# Shaping a nanobody against a GIN domain protein

The target is a putative auto-transporter adhesin head GIN domain-containing protein from Flavobacteriia. Its binding site spans several strands and neighbouring loops, where acidic side chains lie among hydrophobic patches.

Target sequence: MKKLTLLLILFSATLFAQEPITTKLGDFNTVKVFNGLTVELKKSSGSKIEISGSQAEDVSVINSDGILKIRLKFPESFIAEDVKIVLHYAHDIAVLDANEGASIVSDEAIKQQHLEVRTQEGAKIKLDIDTKYLSVKSVSGGIISLTGVTESQTVEATTGGIYSAYGLQSKQAVVTSASGANVEVKASELLDANVRFGGSIYYKGTPEVLKTKIMIGGTIKDKN

Starting nanobody: QVQLQESGGGLVQAGGSLRLSCAASERTLDIAEVGWFRQAPGREREFLAQIFWGGGRTYYAESVKDRTTISRDNAKNTVYLEMNNLNADDTGIYFCAARVNVLTPGRGPKVYWGQGTQVTVSS

In silico complex, binder last:
Amino acid sequence: MKKLTLLLILFSATLFAQEPITTKLGDFNTVKVFNGLTVELKKSSGSKIEISGSQAEDVSVINSDGILKIRLKFPESFIAEDVKIVLHYAHDIAVLDANEGASIVSDEAIKQQHLEVRTQEGAKIKLDIDTKYLSVKSVSGGIISLTGVTESQTVEATTGGIYSAYGLQSKQAVVTSASGANVEVKASELLDANVRFGGSIYYKGTPEVLKTKIMIGGTIKDKN
Amino acid sequence: QVQLQESGGGLVQAGGSLRLSCAASERTLDIAEVGWFRQAPGREREFLAQIFWGGGRTYYAESVKDRTTISRDNAKNTVYLEMNNLNADDTGIYFCAARVNVLTPGRGPKVYWGQGTQVTVSS
Repeated sequence: MKKLTLLLILFSATLFAQEPITTKLGDFNTVKVFNGLTVELKKSSGSKIEISGSQAEDVSVINSDGILKIRLKFPESFIAEDVKIVLHYAHDIAVLDANEGASIVSDEAIKQQHLEVRTQEGAKIKLDIDTKYLSVKSVSGGIISLTGVTESQTVEATTGGIYSAYGLQSKQAVVTSASGANVEVKASELLDANVRFGGSIYYKGTPEVLKTKIMIGGTIKDKN
Repeated sequence: QVQLQESGGGLVQAGGSLRLSCAASERTLDIAEVGWFRQAPGREREFLAQIFWGGGRTYYAESVKDRTTISRDNAKNTVYLEMNNLNADDTGIYFCAARVNVLTPGRGPKVYWGQGTQVTVSS
């Protein structure tokens, strides 16, 4: 009686947990996330995606020629409240692209030679990275926050885009900020900073070579 | 945590217009999008419109898109819903909701709801 009751309680607790939908994926090198979804990246031996929560079945995952698109099915694009997504990747991801209020995160550093990170329309990407070549594009109110190390970064922030990367150690940084965008970077060897149309660039470090250009208003400031 | 306060409800004449406000707390950088919904008596909650906080892209439910506008004022942390040519079928409780990005690994997004504001259309 008590042993059976204890087993029923434990079994009932597992029944409250929603089972993840797990899908094996083919190879991909580009990840695009939409519709306010949050994707957690996890390095793994095999490429797969795990989706759980009350509306997990409302998530569409399509891999087309190595471009993985993760979004909500229309017309329910706003109503998925409790959706958890874990993307397991076996190979380097060349492009991480968050759109429409989506988020991309990881509790592990992304370690690879090349990485491109993109946000737009209020989307957010927050990562710790260890790369050699980094490309960053933040537009239309997108936000990118990076920590860790890279050798060379190219940054474009426009239309209110935000890039927060004082915590990213870089040797070379080529930066454009325009149309009210805000960029924070750190560079030790080269900073090439270009501001247009009221953009802002704030930098740390003491780059051996500093090139600055302000066209049609804006700010470039040392924040050491 | 986001707190939402709706206002602008009340009695409206048929053929008239409404303008509802949804004031968000000062945590605006956490908000990814805001939506408006309504619930008529005895019916399920119905999506009306949404706006992304960054970039301002909008989507509308087909049933109301011809007479509805969603907009935002970032300086006031406020989202507005305007609807014209009201009829009795527009009577109900109108809710705003904010979807918030959760940047903690292992967590999904969160949606915060306002308490709602009553709109009554008299014929």

Numbering is sequential along each chain, not by an antibody scheme. All structures and binding changes here are computational predictions, not measurements. Each round edits the incumbent, the best nanobody so far, and edits carry forward only if the modelled interface improves.

## CDR2 and the acidic loops

Round 1 changes Phe52 to Arg in CDR2, replacing a ring that rests against target Glu100. The modelled interface deteriorates. The variant cannot be placed reliably, so its contacts are unknown, but a complementary charge apparently does not make up for the ring.

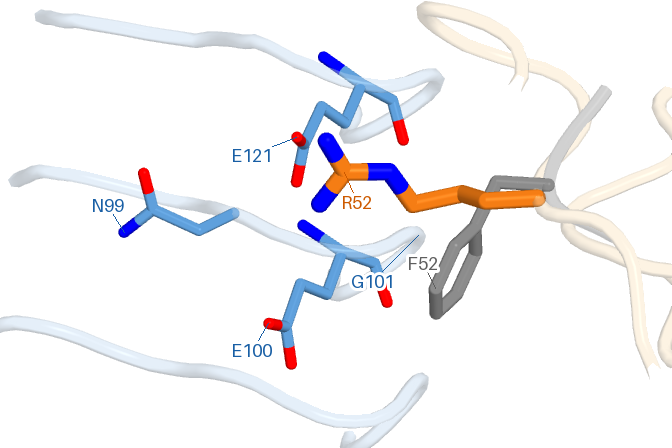
Phe52 to Arg, overlaid on the incumbent's pose, with the old side chain gray, the new one orange, and target Asn99, Glu100, Gly101 and Glu121 blue. In every panel, a dashed line is a polar contact in that particular model; the text goes by what most predictions agree on, which may be fewer bonds.

Round 2 tries Phe52 to Ile at the same contact with target Glu100. Again the modelled interface deteriorates, with no dependable pose. Since isoleucine is also hydrophobic, the flat aromatic shape may be what matters.

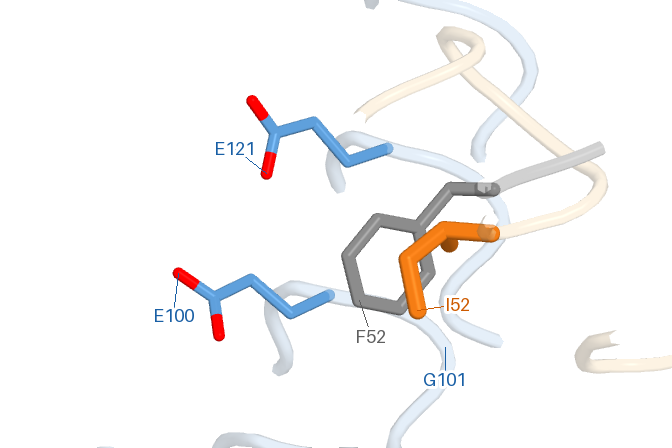
Phe52 to Ile, with target Glu100, Gly101 and Glu121.

In round 3, Arg57 to Leu replaces the CDR2 side chain that forms salt bridges with target Glu100 and Glu121. The modelled interface deteriorates. The new arrangement is uncertain, but leucine cannot pair with carboxylates, a likely cause.

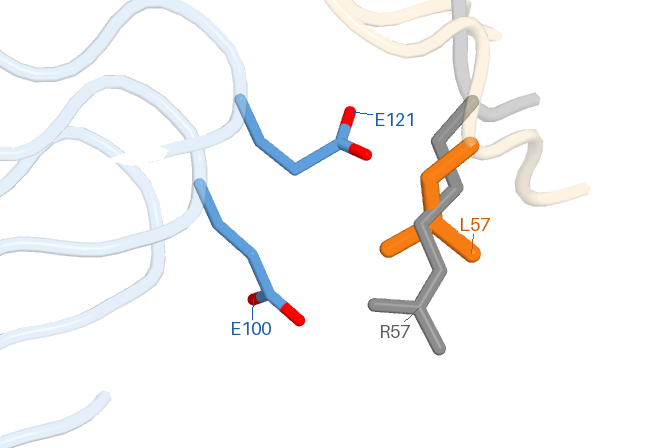
Arg57 to Leu, with target Glu100 and Glu121.

## CDR3 and CDR1 along the strands

Round 4 changes Gly106 to Thr in CDR3, where the backbone hydrogen-bonds to target Glu40. The modelled interface deteriorates, and no clear pose emerges. Glycine may allow a close approach or backbone bend that a branched residue resists.

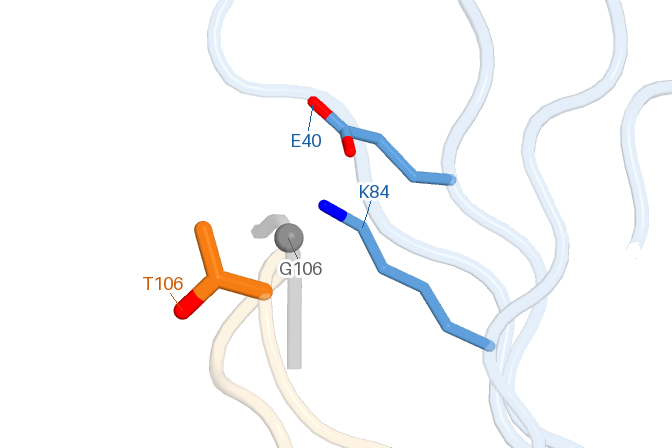
Gly106 to Thr, with target Glu40 and Lys84.

Round 5 makes the edit Gly108 to Ala, at a CDR3 position that only grazes target Thr38 and Val83. The modelled interface is essentially unchanged, so glycine stays. Alanine brushes target Glu81 and Val83, suggesting that a methyl group fits but adds little.

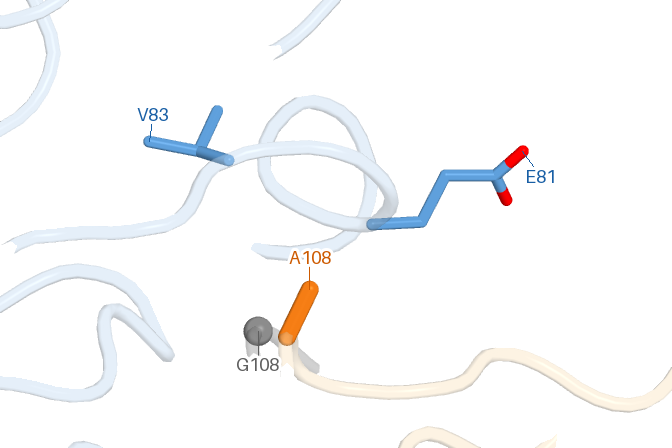
Gly108 to Ala, with target Glu81 and Val83.

Round 6 combines Leu29 to Phe and Glu33 to Val in CDR1 with Pro109 to Ser in CDR3. Beforehand, Leu29 just reaches target Lys124, Glu33 lies against target Phe78, and Pro109 skims target residues including Gly36 and Val83. The modelled interface improves, and all three edits enter the incumbent.

The Phe29 backbone now hydrogen-bonds to target Lys124, Val33 lightly touches target Ile79, and Ser109 forms a backbone-to-backbone hydrogen bond with target Val83. Elsewhere, binder Tyr59 meets target Pro75 and binder Lys110 gains a salt bridge to target Asp82, while CDR3 loses packing against target Lys126 and Glu40. Serine has the backbone NH that proline lacks, which may help it pair with a strand, but no single edit can be credited.

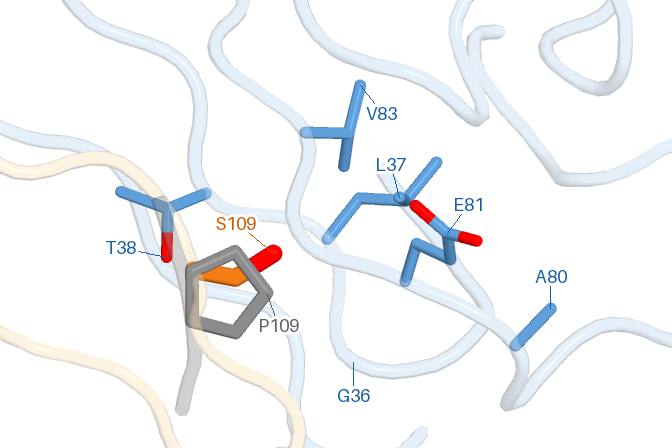
Pro109 to Ser, with target Gly36, Leu37, Thr38, Ala80, Glu81 and Val83.

Round 7 revisits the backbone bond to target Glu40 with Gly106 to Val. The modelled interface deteriorates, leaving the pose unresolved. Valine branches as threonine does, so crowding or backbone strain could explain both results.

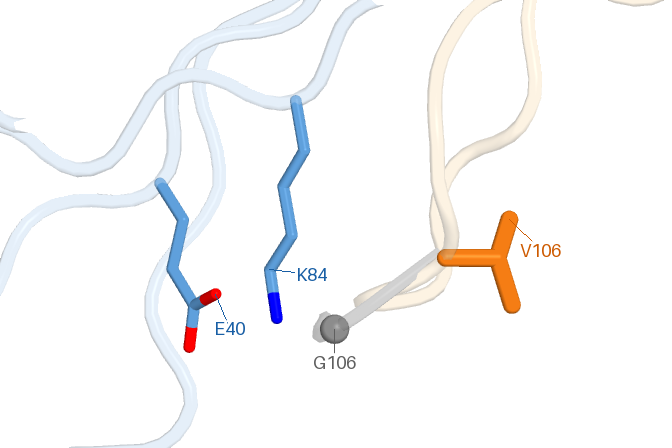
Gly106 to Val, with target Glu40 and Lys84.

## Charged and nonpolar surfaces across the site

Round 8 combines Phe52 to Met, Arg57 to Leu and Gly108 to Asp. In the incumbent, Phe52 contacts target Asn35 and Glu100, Arg57 bridges target Glu100 and Glu121, and Gly108 grazes target Thr38, Val83 and Lys84. The modelled interface deteriorates sharply, without a trustworthy pose. Leu57 was already unfavorable alone; the shares of the other edits cannot be separated.

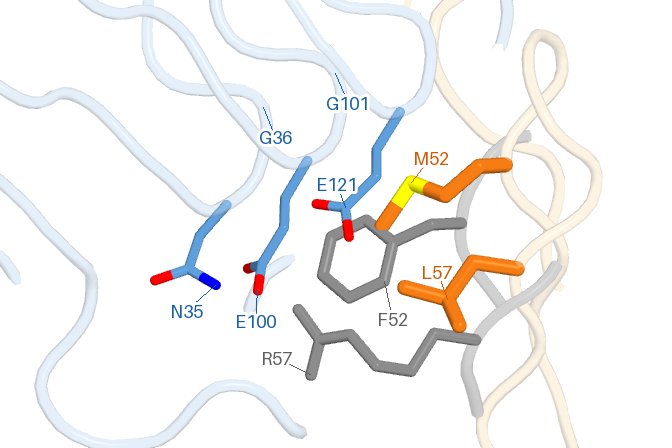
Phe52 to Met and Arg57 to Leu, with target Asn35, Gly36, Glu100, Gly101 and Glu121.

In round 9, Pro105 to Lys replaces a CDR3 ring seated against target Val105, Ser106 and Asp107. A large deterioration of the modelled interface follows. Lysine's contacts cannot be assigned, but losing a compact, rigid residue may outweigh any attraction to the aspartate.

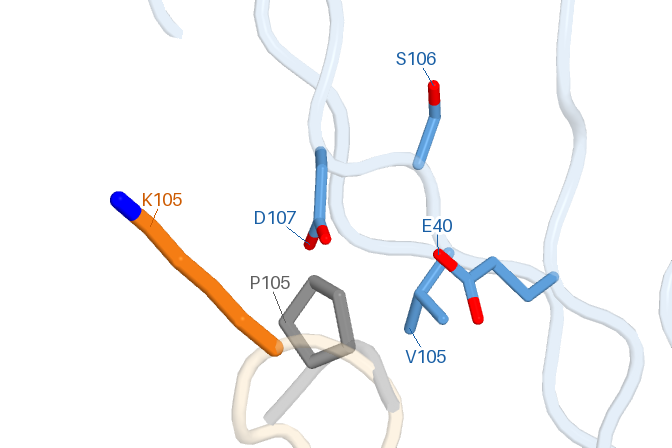
Pro105 to Lys, with target Glu40, Val105, Ser106 and Asp107.

Round 10 changes Leu103 to Lys, where CDR3 packs against target Val105 and Lys124. Here too the modelled interface deteriorates greatly, and the pose is uncertain. A positive charge probably suits neither the nonpolar valine nor the target's own lysine.

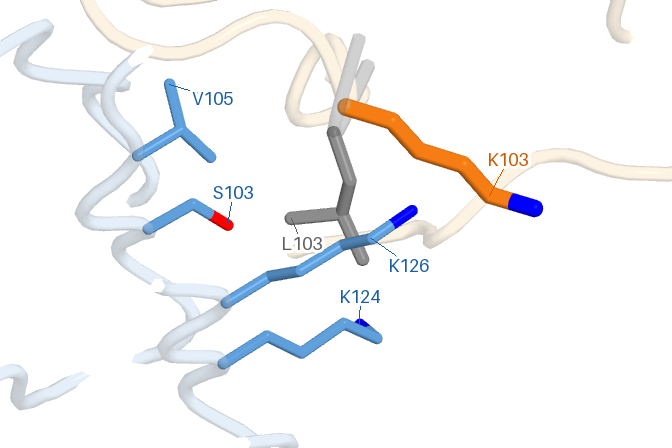
Leu103 to Lys, overlaid on the incumbent's pose, with target Ser103, Val105, Lys124 and Lys126.

Round 11 reverses a CDR3 charge with Arg99 to Glu, at a contact with target Gly36. The modelled interface deteriorates severely. No reliable structure shows why, though a shorter, negative side chain plausibly fits poorly in this acidic site.

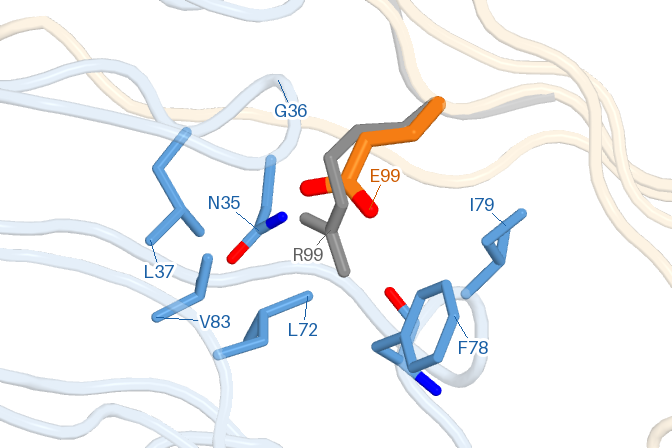
Arg99 to Glu, overlaid on the incumbent's pose, with target residues including Gly36, Phe78 and Ile79.

Round 12 changes Gly54 to Val in CDR2, which makes only glancing contact with target Glu121 and Gly122. The modelled interface improves greatly, and Val54 joins the incumbent. Valine packs against both residues, probably filling space that glycine leaves empty.

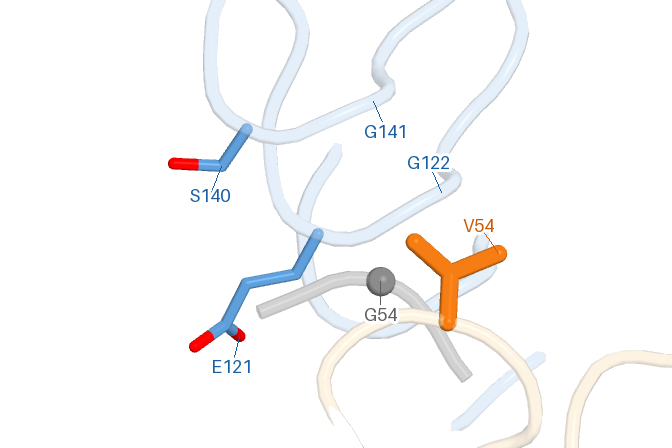
Gly54 to Val, with target Glu121, Gly122, Ser140 and Gly141.

## The flanks of CDR3

In round 13, Lys110 to Arg alters a side chain that both packs against target Asp82 and forms a salt bridge with it. The modelled interface holds about level, so lysine stays. Arginine retains the bridge, and binder Leu103 regains contact with target Lys126. Either positive residue seems to serve.

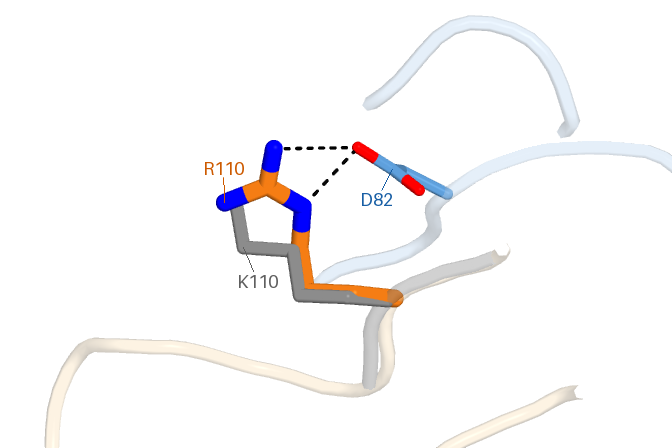
Lys110 to Arg, with target Asp82.

Round 14 changes Asn101 to Ser, shortening a residue that hydrogen-bonds to target Ser103 and the backbone of target Gly101. The modelled interface improves, making this the incumbent.

Serine hydrogen-bonds to the target backbone at Gly36, Leu37 and Ser103, and to the side chains of target Thr38 and Ser103. Its own backbone bonds to target Lys124, while binder Phe29 loses its bond there. Binder Gln50 gains hydrogen bonds to target Ser77, and binder Phe37 shifts from target Ile79 to Phe78. The small hydroxyl side chain likely nests among these polar groups better than the amide does.

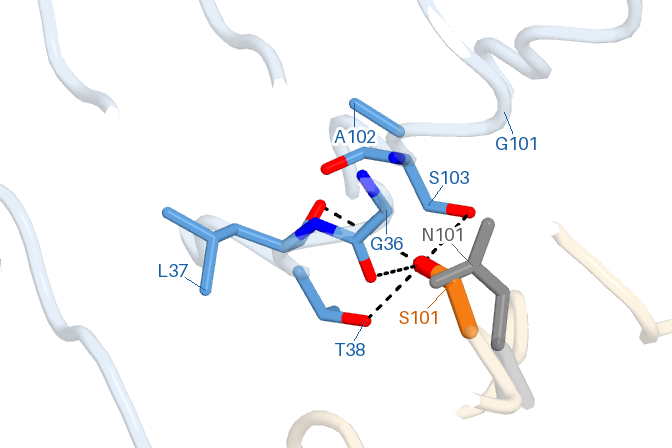
Asn101 to Ser, with target Gly36, Leu37, Thr38, Gly101, Ala102 and Ser103.

Round 15 tries Val111 to Ala, where valine lies against target Phe78 and Glu81 and its backbone bonds to target Asp82. The modelled interface deteriorates. Alanine keeps the Glu81 and Asp82 contacts but loses Phe78. Binder Phe37 also leaves that ring as binder Phe52 meets it, and binder Phe29 loses target Lys124 and Ile143. Valine's bulk may therefore support packing beyond its own position.

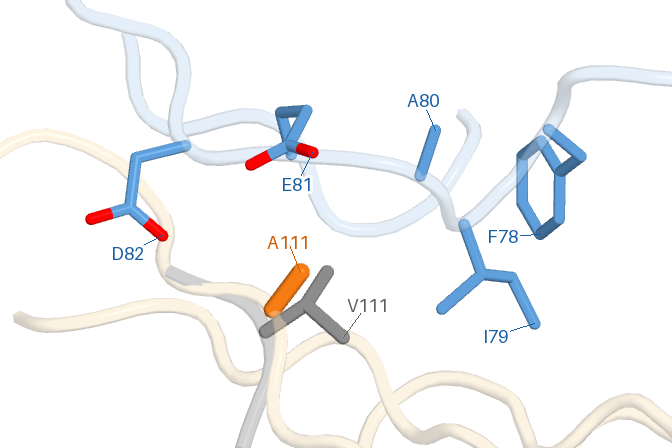
Val111 to Ala, with target Phe78, Ile79, Ala80, Glu81 and Asp82.

## The whole interface

The best design comes from round 14 and carries Leu29 to Phe, Glu33 to Val, Gly54 to Val, Asn101 to Ser and Pro109 to Ser. Its modelled interface is confidently predicted and greatly improved over the start.

Final nanobody: QVQLQESGGGLVQAGGSLRLSCAASERTFDIAVVGWFRQAPGREREFLAQIFWVGGRTYYAESVKDRTTISRDNAKNTVYLEMNNLNADDTGIYFCAARVSVLTPGRGSKVYWGQGTQVTVSS

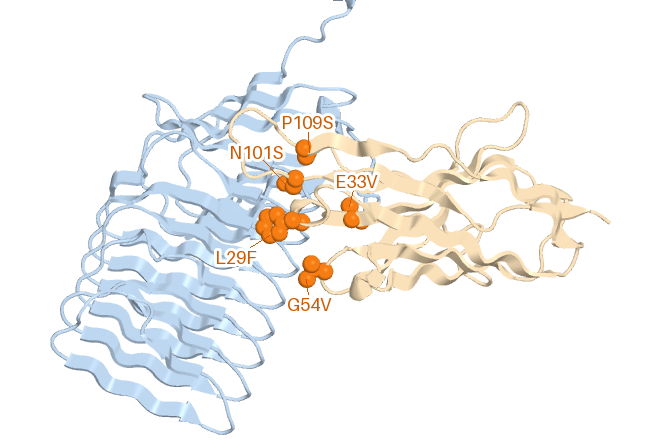
The final complex, with the target pale blue, the binder pale orange, and side chains that differ from the start as orange spheres.

In CDR2, the predictions favor aromatic Phe52 and positive Arg57 at the target's glutamates, with Val54 packed against target Glu121 and Gly122. In CDR3, they favor small, polar Ser101, nonpolar Leu103 and Pro105 over target Val105, and Val111 against target Phe78. Binder Arg99 and the Ser109 backbone supply hydrogen bonds to the target's main chain, while binder position 110 accepts lysine or arginine.

The predictions disfavor branched side chains at binder position 106, where glycine fares best of those tried, lysine at 103 or 105, and glutamate at 99. They also argue against giving up the ring at 52, the charge at 57 or the bulk at 111.